# Fitting a minibinder to a helix-turn-helix DNA-binding domain

How does a protein grip a surface where glycines leave backbone exposed, aromatic rings offer flat faces, and acidic and basic side chains sit close together? A binder has to cover the greasy parts while giving any polar group it buries a partner. That is the problem posed by this site on a helix-turn-helix DNA-binding domain protein.

Target sequence: MKVLITRGVHRVLTAIHDAPAPPTGLEICRTTGKGSGTVYPILDRLGRAGWIGTRPHPTRDGAWVYHLTYLGQLRAGLEPAARRE

Starting design, a 94-residue minibinder: MKEIDEKLKELEKLTKQMIEAKKAGDEEKYESLKSQAFAVVDDLLPLSEEELGVDIGPFMDYLPHLMIKNGLTYQDFFSKFVKKVKEEVEKFKQ

Folding the sequences together gives this model.
Amino acid sequence: MKVLITRGVHRVLTAIHDAPAPPTGLEICRTTGKGSGTVYPILDRLGRAGWIGTRPHPTRDGAWVYHLTYLGQLRAGLEPAARRE
Amino acid sequence: MKEIDEKLKELEKLTKQMIEAKKAGDEEKYESLKSQAFAVVDDLLPLSEEELGVDIGPFMDYLPHLMIKNGLTYQDFFSKFVKKVKEEVEKFKQ
Repeated sequence: MKVLITRGVHRVLTAIHDAPAPPTGLEICRTTGKGSGTVYPILDRLGRAGWIGTRPHPTRDGAWVYHLTYLGQLRAGLEPAARRE
Repeated sequence: MKEIDEKLKELEKLTKQMIEAKKAGDEEKYESLKSQAFAVVDDLLPLSEEELGVDIGPFMDYLPHLMIKNGLTYQDFFSKFVKKVKEEVEKFKQ
């Protein structure tokens, strides 16, 4: 699935990447200042493209959090770990 | 409470219109209705907390998981959201 990295998409990716723990969707809304109608369609596109995944929230039953996959980090231009060769 | 009921009716109406727009292949209208539905959800979140004492945020966190894993459509999500809020309204009345 194709994802164009608009400013909104980049802000969502950055919010996930920079969060101290994997955030919920509403936490992403708060961090980005965007409403759910902007954030959730972006999360849907990113998930379908394999750029993010979901995990159960560590302490809230039935809640889910987001993390960047390696592909998502690479495509967003966010911190690939290896700089040495 | 009255405002919650009005928002729920609006969300149900938008969901039905989304279903029809999808059947008609009217993608521009579908996207406009989707945006309007999310705006209603955004209004319902604080209303549910203020009037029912319920944080329905965890249910919102379910959406991308279900869509990614189970192919849930946006109109299916909004229908489930309405059902969840109605359940909380009924619990509050008891």

Nothing here has been tested in the lab: the structures and all effects on binding are a model's predictions.

At the start, the binder's helix 2 lays Phe38 against target Ser36, Gly37, Tyr40 and Pro41. Helix 3 runs across target Tyr40, Thr54 and Trp64, and Tyr74 in helix 4 meets target Asp44. Each variant is built from the current lead and compared with it. Residues belong to the binder unless marked as the target's.

## Lys34 to Arg, Tyr74 to His

Q: What do arginine in helix 2 and a smaller ring in helix 4 do?

A: They bring a large predicted gain, and this variant becomes the current lead. Lys34 only grazed target Pro41, whereas Arg34 packs against it, perhaps helped by its flat guanidinium group. His74 still rests on target Pro41 and Asp44 but lacks tyrosine's hydrogen bond to the latter. Elsewhere, Asp61 gains contact with target Tyr40 and Trp64 and a hydrogen bond to target Tyr66. Neither mutation can take sole credit.

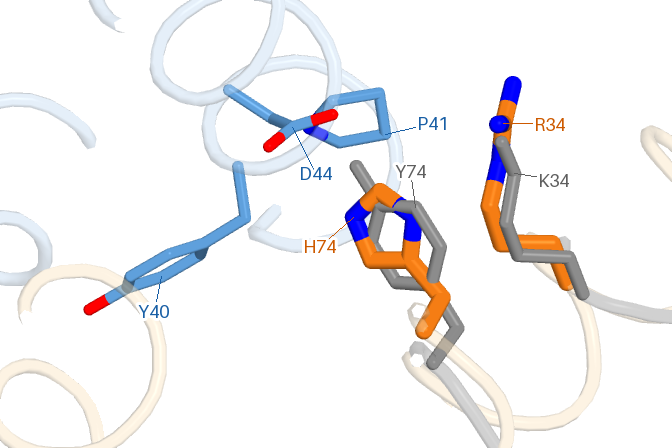
Lys34 to Arg and Tyr74 to His near target Tyr40, Pro41 and Asp44, with old side chains gray, new ones orange and target residues blue. In every panel, a dashed line is a polar contact in that particular model; the description keeps to bonds found in a majority of the models.

## Met60 to Phe, Asp61 to Glu

Q: How does helix 3 take larger neighboring side chains?

A: The variant is predicted to bind more weakly. Phe60 adds target Leu26 to methionine's contact with target Tyr40. Asp61 hydrogen-bonded to target Tyr40, Tyr66 and the Gly25 backbone. Glu61 finds extra partners around target Thr24 and Leu26 but leaves target Trp64 and Tyr66, suggesting that the longer side chain fits differently and less well.

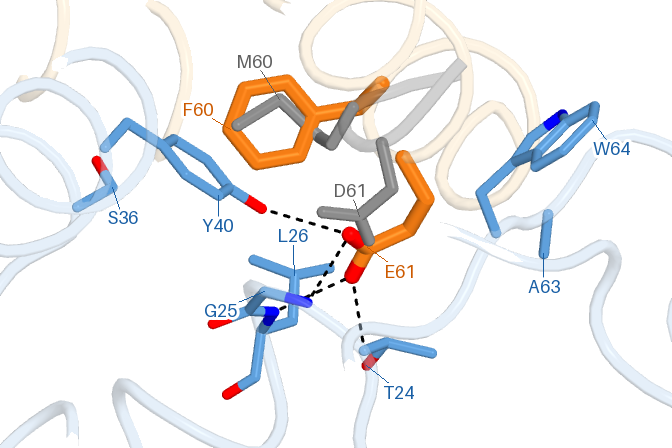
Met60 to Phe and Asp61 to Glu among target Thr24, Gly25, Leu26, Tyr40 and Trp64.

## Leu45 to Met, Pro58 to Tyr

Q: What about a flexible chain in helix 2 and a ring early in helix 3?

A: The predicted effect is negative. Met45 gives up leucine's hydrophobic contact with target Leu26, and Tyr58 lies on target Gly62 where proline met target Ala63. Asp61 takes over Asp55's salt bridge to target Arg60 but loses its hydrogen bonds to target Gly25 and Tyr40, possibly a poor trade.

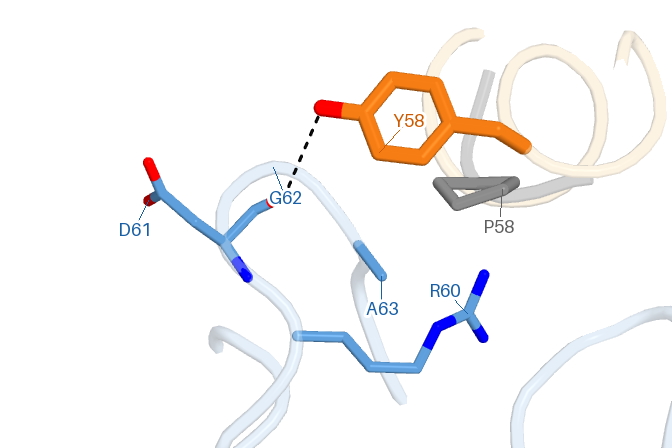
Pro58 to Tyr beside target Arg60, Gly62 and Ala63.

## Met60 to Phe, Lys69 to Met

Q: How does Phe60 fare with a different partner in helix 3?

A: The model gives a large loss. Position 69 makes no lasting target contact either way. Phe60 reaches target Leu26 and Ser36 as well as Tyr40, while Asp61 moves toward target Leu26, losing its packing on target Tyr40 and Trp64 and its bond to target Tyr66. Both Phe60 variants pull position 61 off target Tyr66, so the ring may disturb its neighbor.

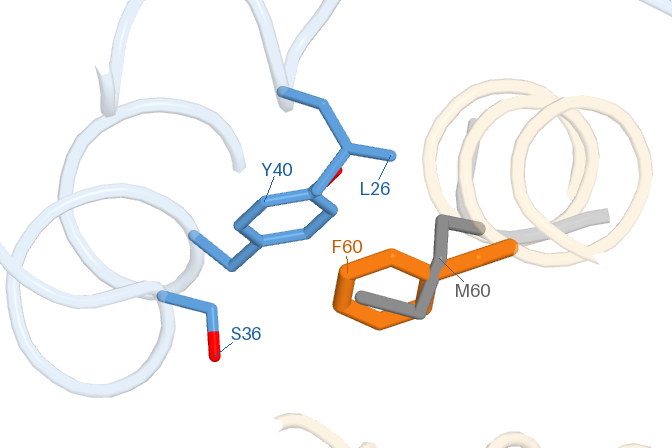
Met60 to Phe near target Leu26, Ser36 and Tyr40.

## Pro58 to Phe, Asp61 to Asn

Q: What follows from adding a ring and removing a charge in helix 3?

A: The modelled interaction gets weaker. Phe58 covers target Gly62 as well as Ala63. Asn61 bonds to target Thr24 and the Leu26 and Trp64 backbones but abandons the target tyrosines. An amide is a weaker hydrogen-bond acceptor than a carboxylate, which may matter here.

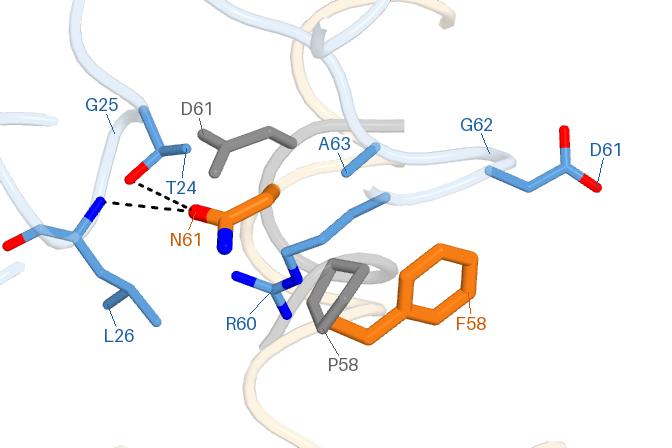
Pro58 to Phe and Asp61 to Asn near target Thr24, Leu26, Gly62 and Ala63.

## Phe38 to Tyr, Asp61 to Phe

Q: What if helix 2 gains a hydroxyl and helix 3 swaps an acid for a ring?

A: The variant is far less likely to bind, by the model. It cannot be placed reliably, so its contacts are unknown. Phenylalanine cannot supply Asp61's hydrogen bonds, and Tyr38's hydroxyl may crowd the target helix that Phe38 covered.

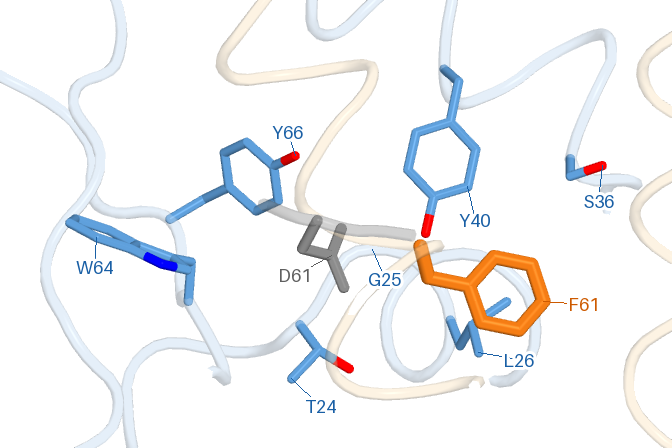
Asp61 to Phe, laid onto the earlier design's pose, among target Gly25, Tyr40, Trp64 and Tyr66.

## Arg34 to Lys, Met60 to Lys

Q: How does lysine do in helices 2 and 3?

A: The predicted loss is large, with no dependable binding arrangement. Arg34 had packed on target Pro41 and Met60 on target Tyr40. The starting design formed an interface with Lys34, so a charge in methionine's greasy spot is the likelier culprit.

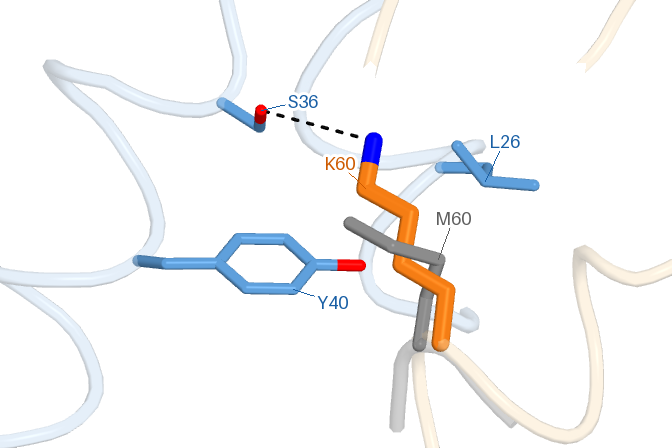
Met60 to Lys near target Leu26, Ser36 and Tyr40.

## Phe38 to Leu, Ile68 to Phe

Q: What happens when helix 2 loses a ring and helix 3 gains one?

A: The predicted effect is strongly negative, and the binder's position becomes uncertain. Leucine may not replace Phe38's flat face over target Gly37 and Pro41, while Phe68 may be too bulky where isoleucine met target Gly47.

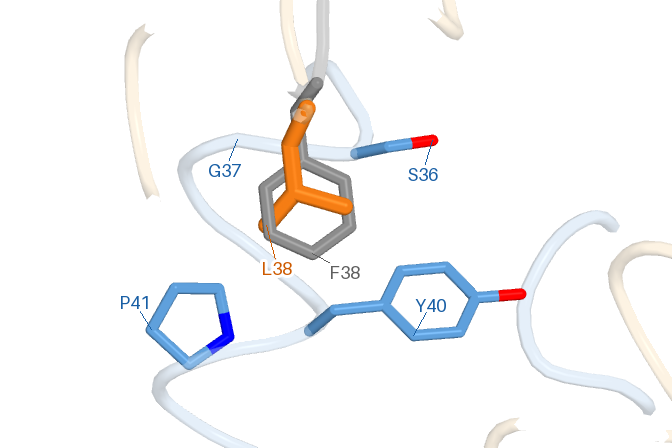
Phe38 to Leu beside target Ser36, Gly37, Tyr40 and Pro41.

## Arg34 to Lys, His65 to Asp

Q: How does Lys34 combine with an acid in helix 3?

A: This variant is predicted to bind much more weakly, and the model settles on no clear complex. His65 both hydrogen-bonded to target Thr54 and packed on target Trp64. Aspartate has no ring for that second job, though losing Arg34 may also contribute.

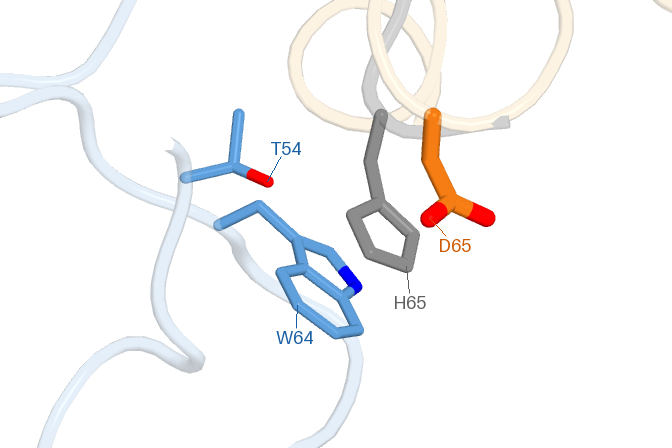
His65 to Asp, laid onto the earlier design's pose, near target Thr54 and Trp64.

## His65 to Phe, Ile68 to His

Q: What if histidine moves one turn along helix 3, leaving phenylalanine behind?

A: The result is a predicted loss. Phe65 keeps contact with target Trp64 but cannot hydrogen-bond to target Thr54. His68 leaves target Gly47 and only brushes that threonine. The binder shifts, gaining a salt bridge from Arg34 to target Asp44 but losing contacts with target Leu26, Arg60 and Ala63.

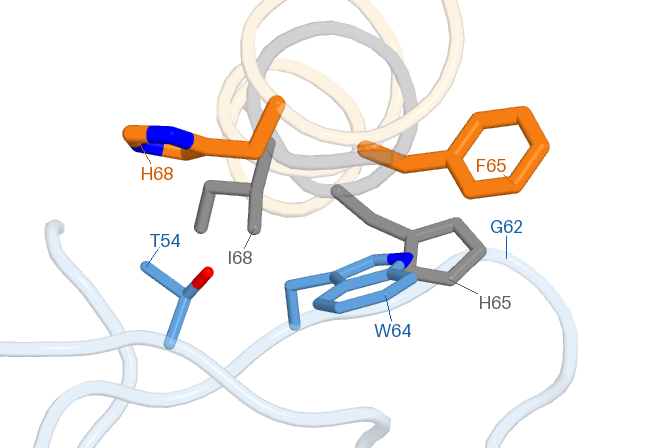
His65 to Phe and Ile68 to His near target Thr54 and Trp64, with the old binder laid onto the new pose.

## Pro64 to Gly, His74 to Tyr

Q: What comes of glycine in helix 3 and tyrosine's return to helix 4?

A: The modelled interaction gets much stronger, making this the current lead, with Arg34 carried forward. Pro64 packed on target Tyr40, while Gly64 merely skims target Tyr66. Tyr74 restores the hydrogen bond to target Asp44. Ile68 now reaches target Tyr66, and Asp42 bonds to the target Ser36 backbone. Removing proline's rigid ring may let helix 3 settle better, although the mutations' effects cannot be separated.

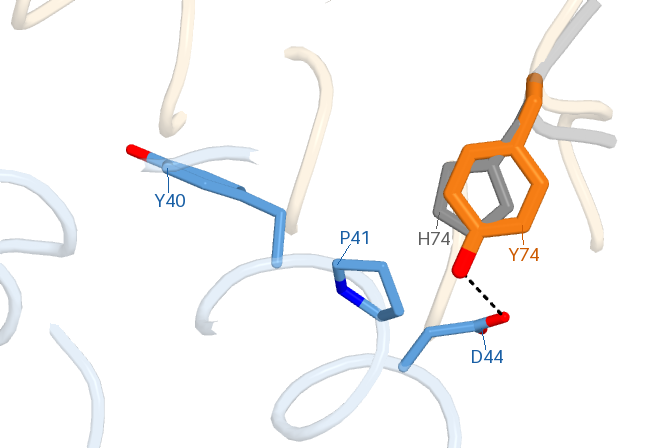
His74 to Tyr near target Tyr40, Pro41 and Asp44.

## Tyr62 to Trp, Tyr74 to His

Q: What does changing rings in helices 3 and 4 do?

A: Predicted binding is about the same, and the current lead stays. Trp62 packs on target Trp64 as tyrosine did, and this time His74 hydrogen-bonds to target Asp44. Each replacement seems able to do its predecessor's main job.

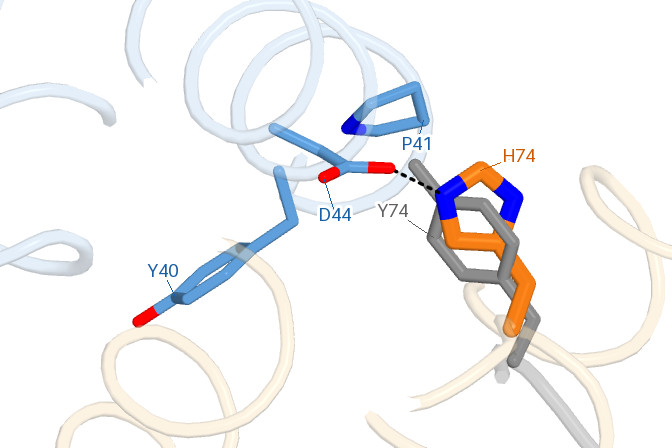
Tyr74 to His beside target Tyr40, Pro41 and Asp44.

## Ile68 to Met, Tyr74 to Glu

Q: How do a longer chain in helix 3 and an acid in helix 4 fare?

A: The variant is less likely to bind, by the model. Met68 keeps target Gly47 and Tyr66 and adds target Ile52 and Thr54. But Glu74 replaces a hydrogen bond with a negative charge beside target Asp44, and repulsion plausibly outweighs the extra packing.

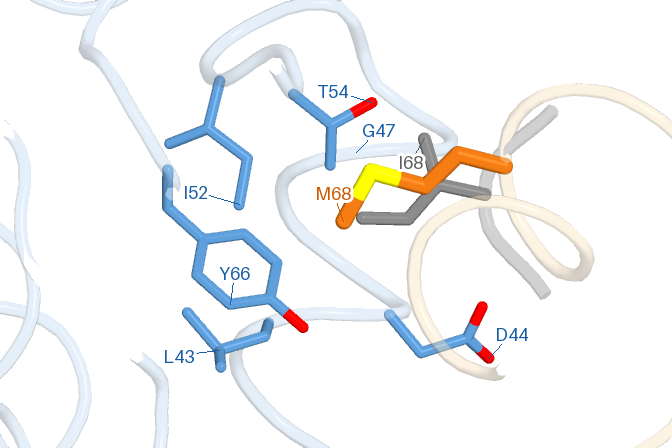
Ile68 to Met among target Gly47, Ile52, Thr54 and Tyr66.

## Arg34 to Trp, His65 to Tyr

Q: What do large aromatics bring to helices 2 and 3?

A: They give a large predicted loss. Trp34 still packs on target Pro41. Tyr65 keeps target Trp64 but loses target Thr54, and Asp61 parts from target Tyr66. The longer ring may misplace its hydrogen-bonding group.

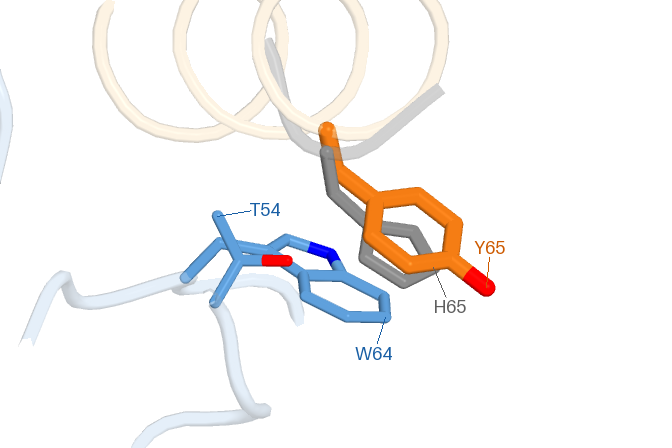
His65 to Tyr near target Thr54 and Trp64.

## Tyr62 to Gly, Tyr74 to Lys

Q: What if glycine and lysine replace tyrosines in helices 3 and 4?

A: The modelled interaction gets much weaker. Lys74 forms a salt bridge with target Asp44, but Gly62 hardly reaches target Trp64, and Arg34 leaves target Pro41. The charge pair apparently cannot make up for lost packing, and glycine may also loosen the helix.

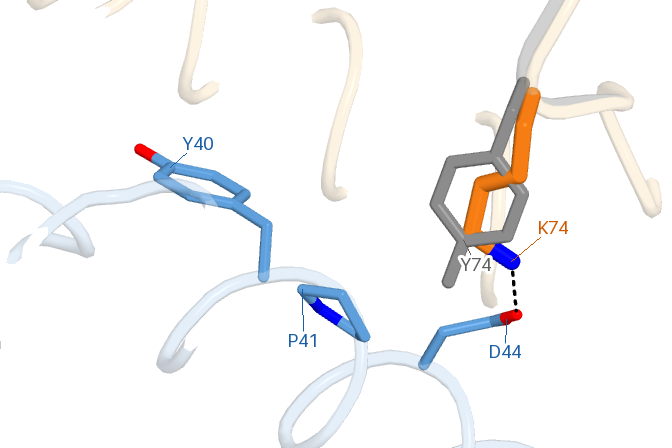
Tyr74 to Lys near target Tyr40, Pro41 and Asp44.

## Phe38 to His, Tyr74 to Arg

Q: How about a polar ring in helix 2 and arginine in helix 4?

A: The predicted effect is strongly negative. His38 retains most of phenylalanine's contacts but loses target Ser36, and is less hydrophobic. Arg74 pairs with target Asp44 yet approaches the like-charged target Arg48. Either could be costly.

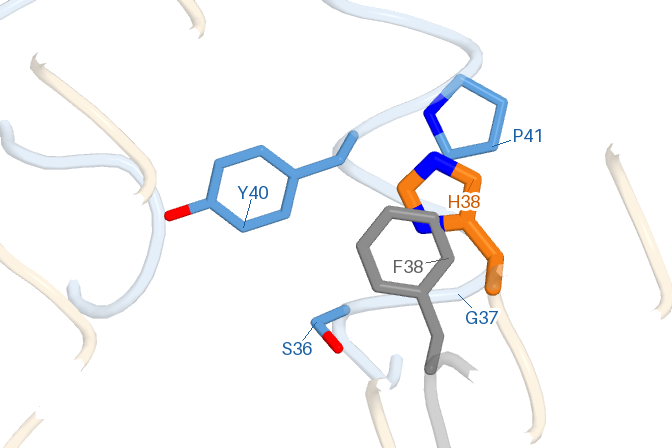
Phe38 to His beside target Ser36, Gly37, Tyr40 and Pro41.

## Phe38 to Trp, His65 to Tyr

Q: How does Tyr65 combine with a larger ring in helix 2?

A: The variant is predicted to bind far more weakly. Trp38 touches the same target residues as phenylalanine, but Arg34 loses target Pro41 and Leu45 loses target Leu26, hinting that the extra bulk displaces helix 2. Tyr65 packs on target Thr54 and Trp64, again without histidine's hydrogen bond.

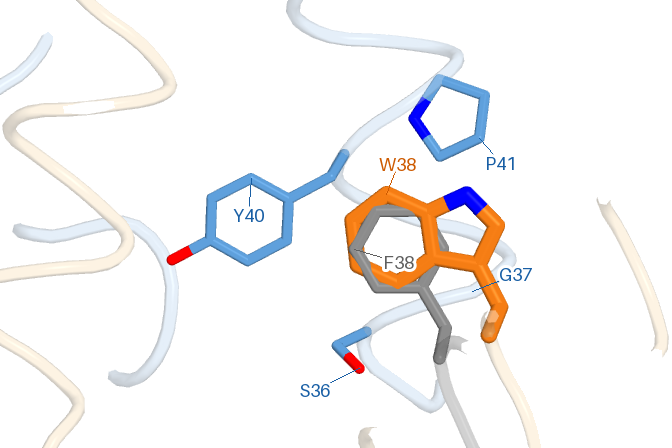
Phe38 to Trp beside target Ser36, Gly37, Tyr40 and Pro41.

## What this target wants

The best design differs from the start by Lys34 to Arg and Pro64 to Gly. It is predicted to bind much more tightly, through a confidently modelled interface.

Final design: MKEIDEKLKELEKLTKQMIEAKKAGDEEKYESLRSQAFAVVDDLLPLSEEELGVDIGPFMDYLGHLMIKNGLTYQDFFSKFVKKVKEEVEKFKQ

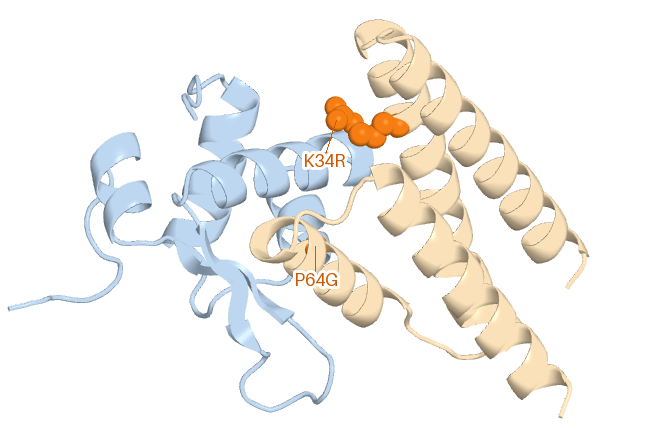
The final complex, with the target pale blue, the binder pale orange and side chains that differ from the start as orange spheres.

Because mutations came in pairs, preferences at single positions are inferences. In helix 2, the predictions favor Phe38's mid-sized, nonpolar ring over target Gly37, Tyr40 and Pro41, supported by Arg34 on target Pro41, Asp42 bonding to target Ser36, and Leu45 on target Leu26.

In helix 3, they favor Asp61's short carboxylate among target Gly25, Tyr40 and Tyr66, and His65's combination of packing and hydrogen bonding at target Trp64 and Thr54. Around these sit compact Pro58, flexible Met60, tyrosine or tryptophan at 62, tiny Gly64 and aliphatic Ile68. In helix 4, position 74 suits a neutral hydrogen-bond donor, tyrosine or histidine, facing target Asp44.

The predictions argue against charge at 60 or 74, bulky rings at 58 or 60, stripping the ring from 62, and the replacements tried at 38, 61 and 65. Extra contacts are no guarantee of a predicted gain, especially when they cost the hydrogen bonds of Asp61 or His65.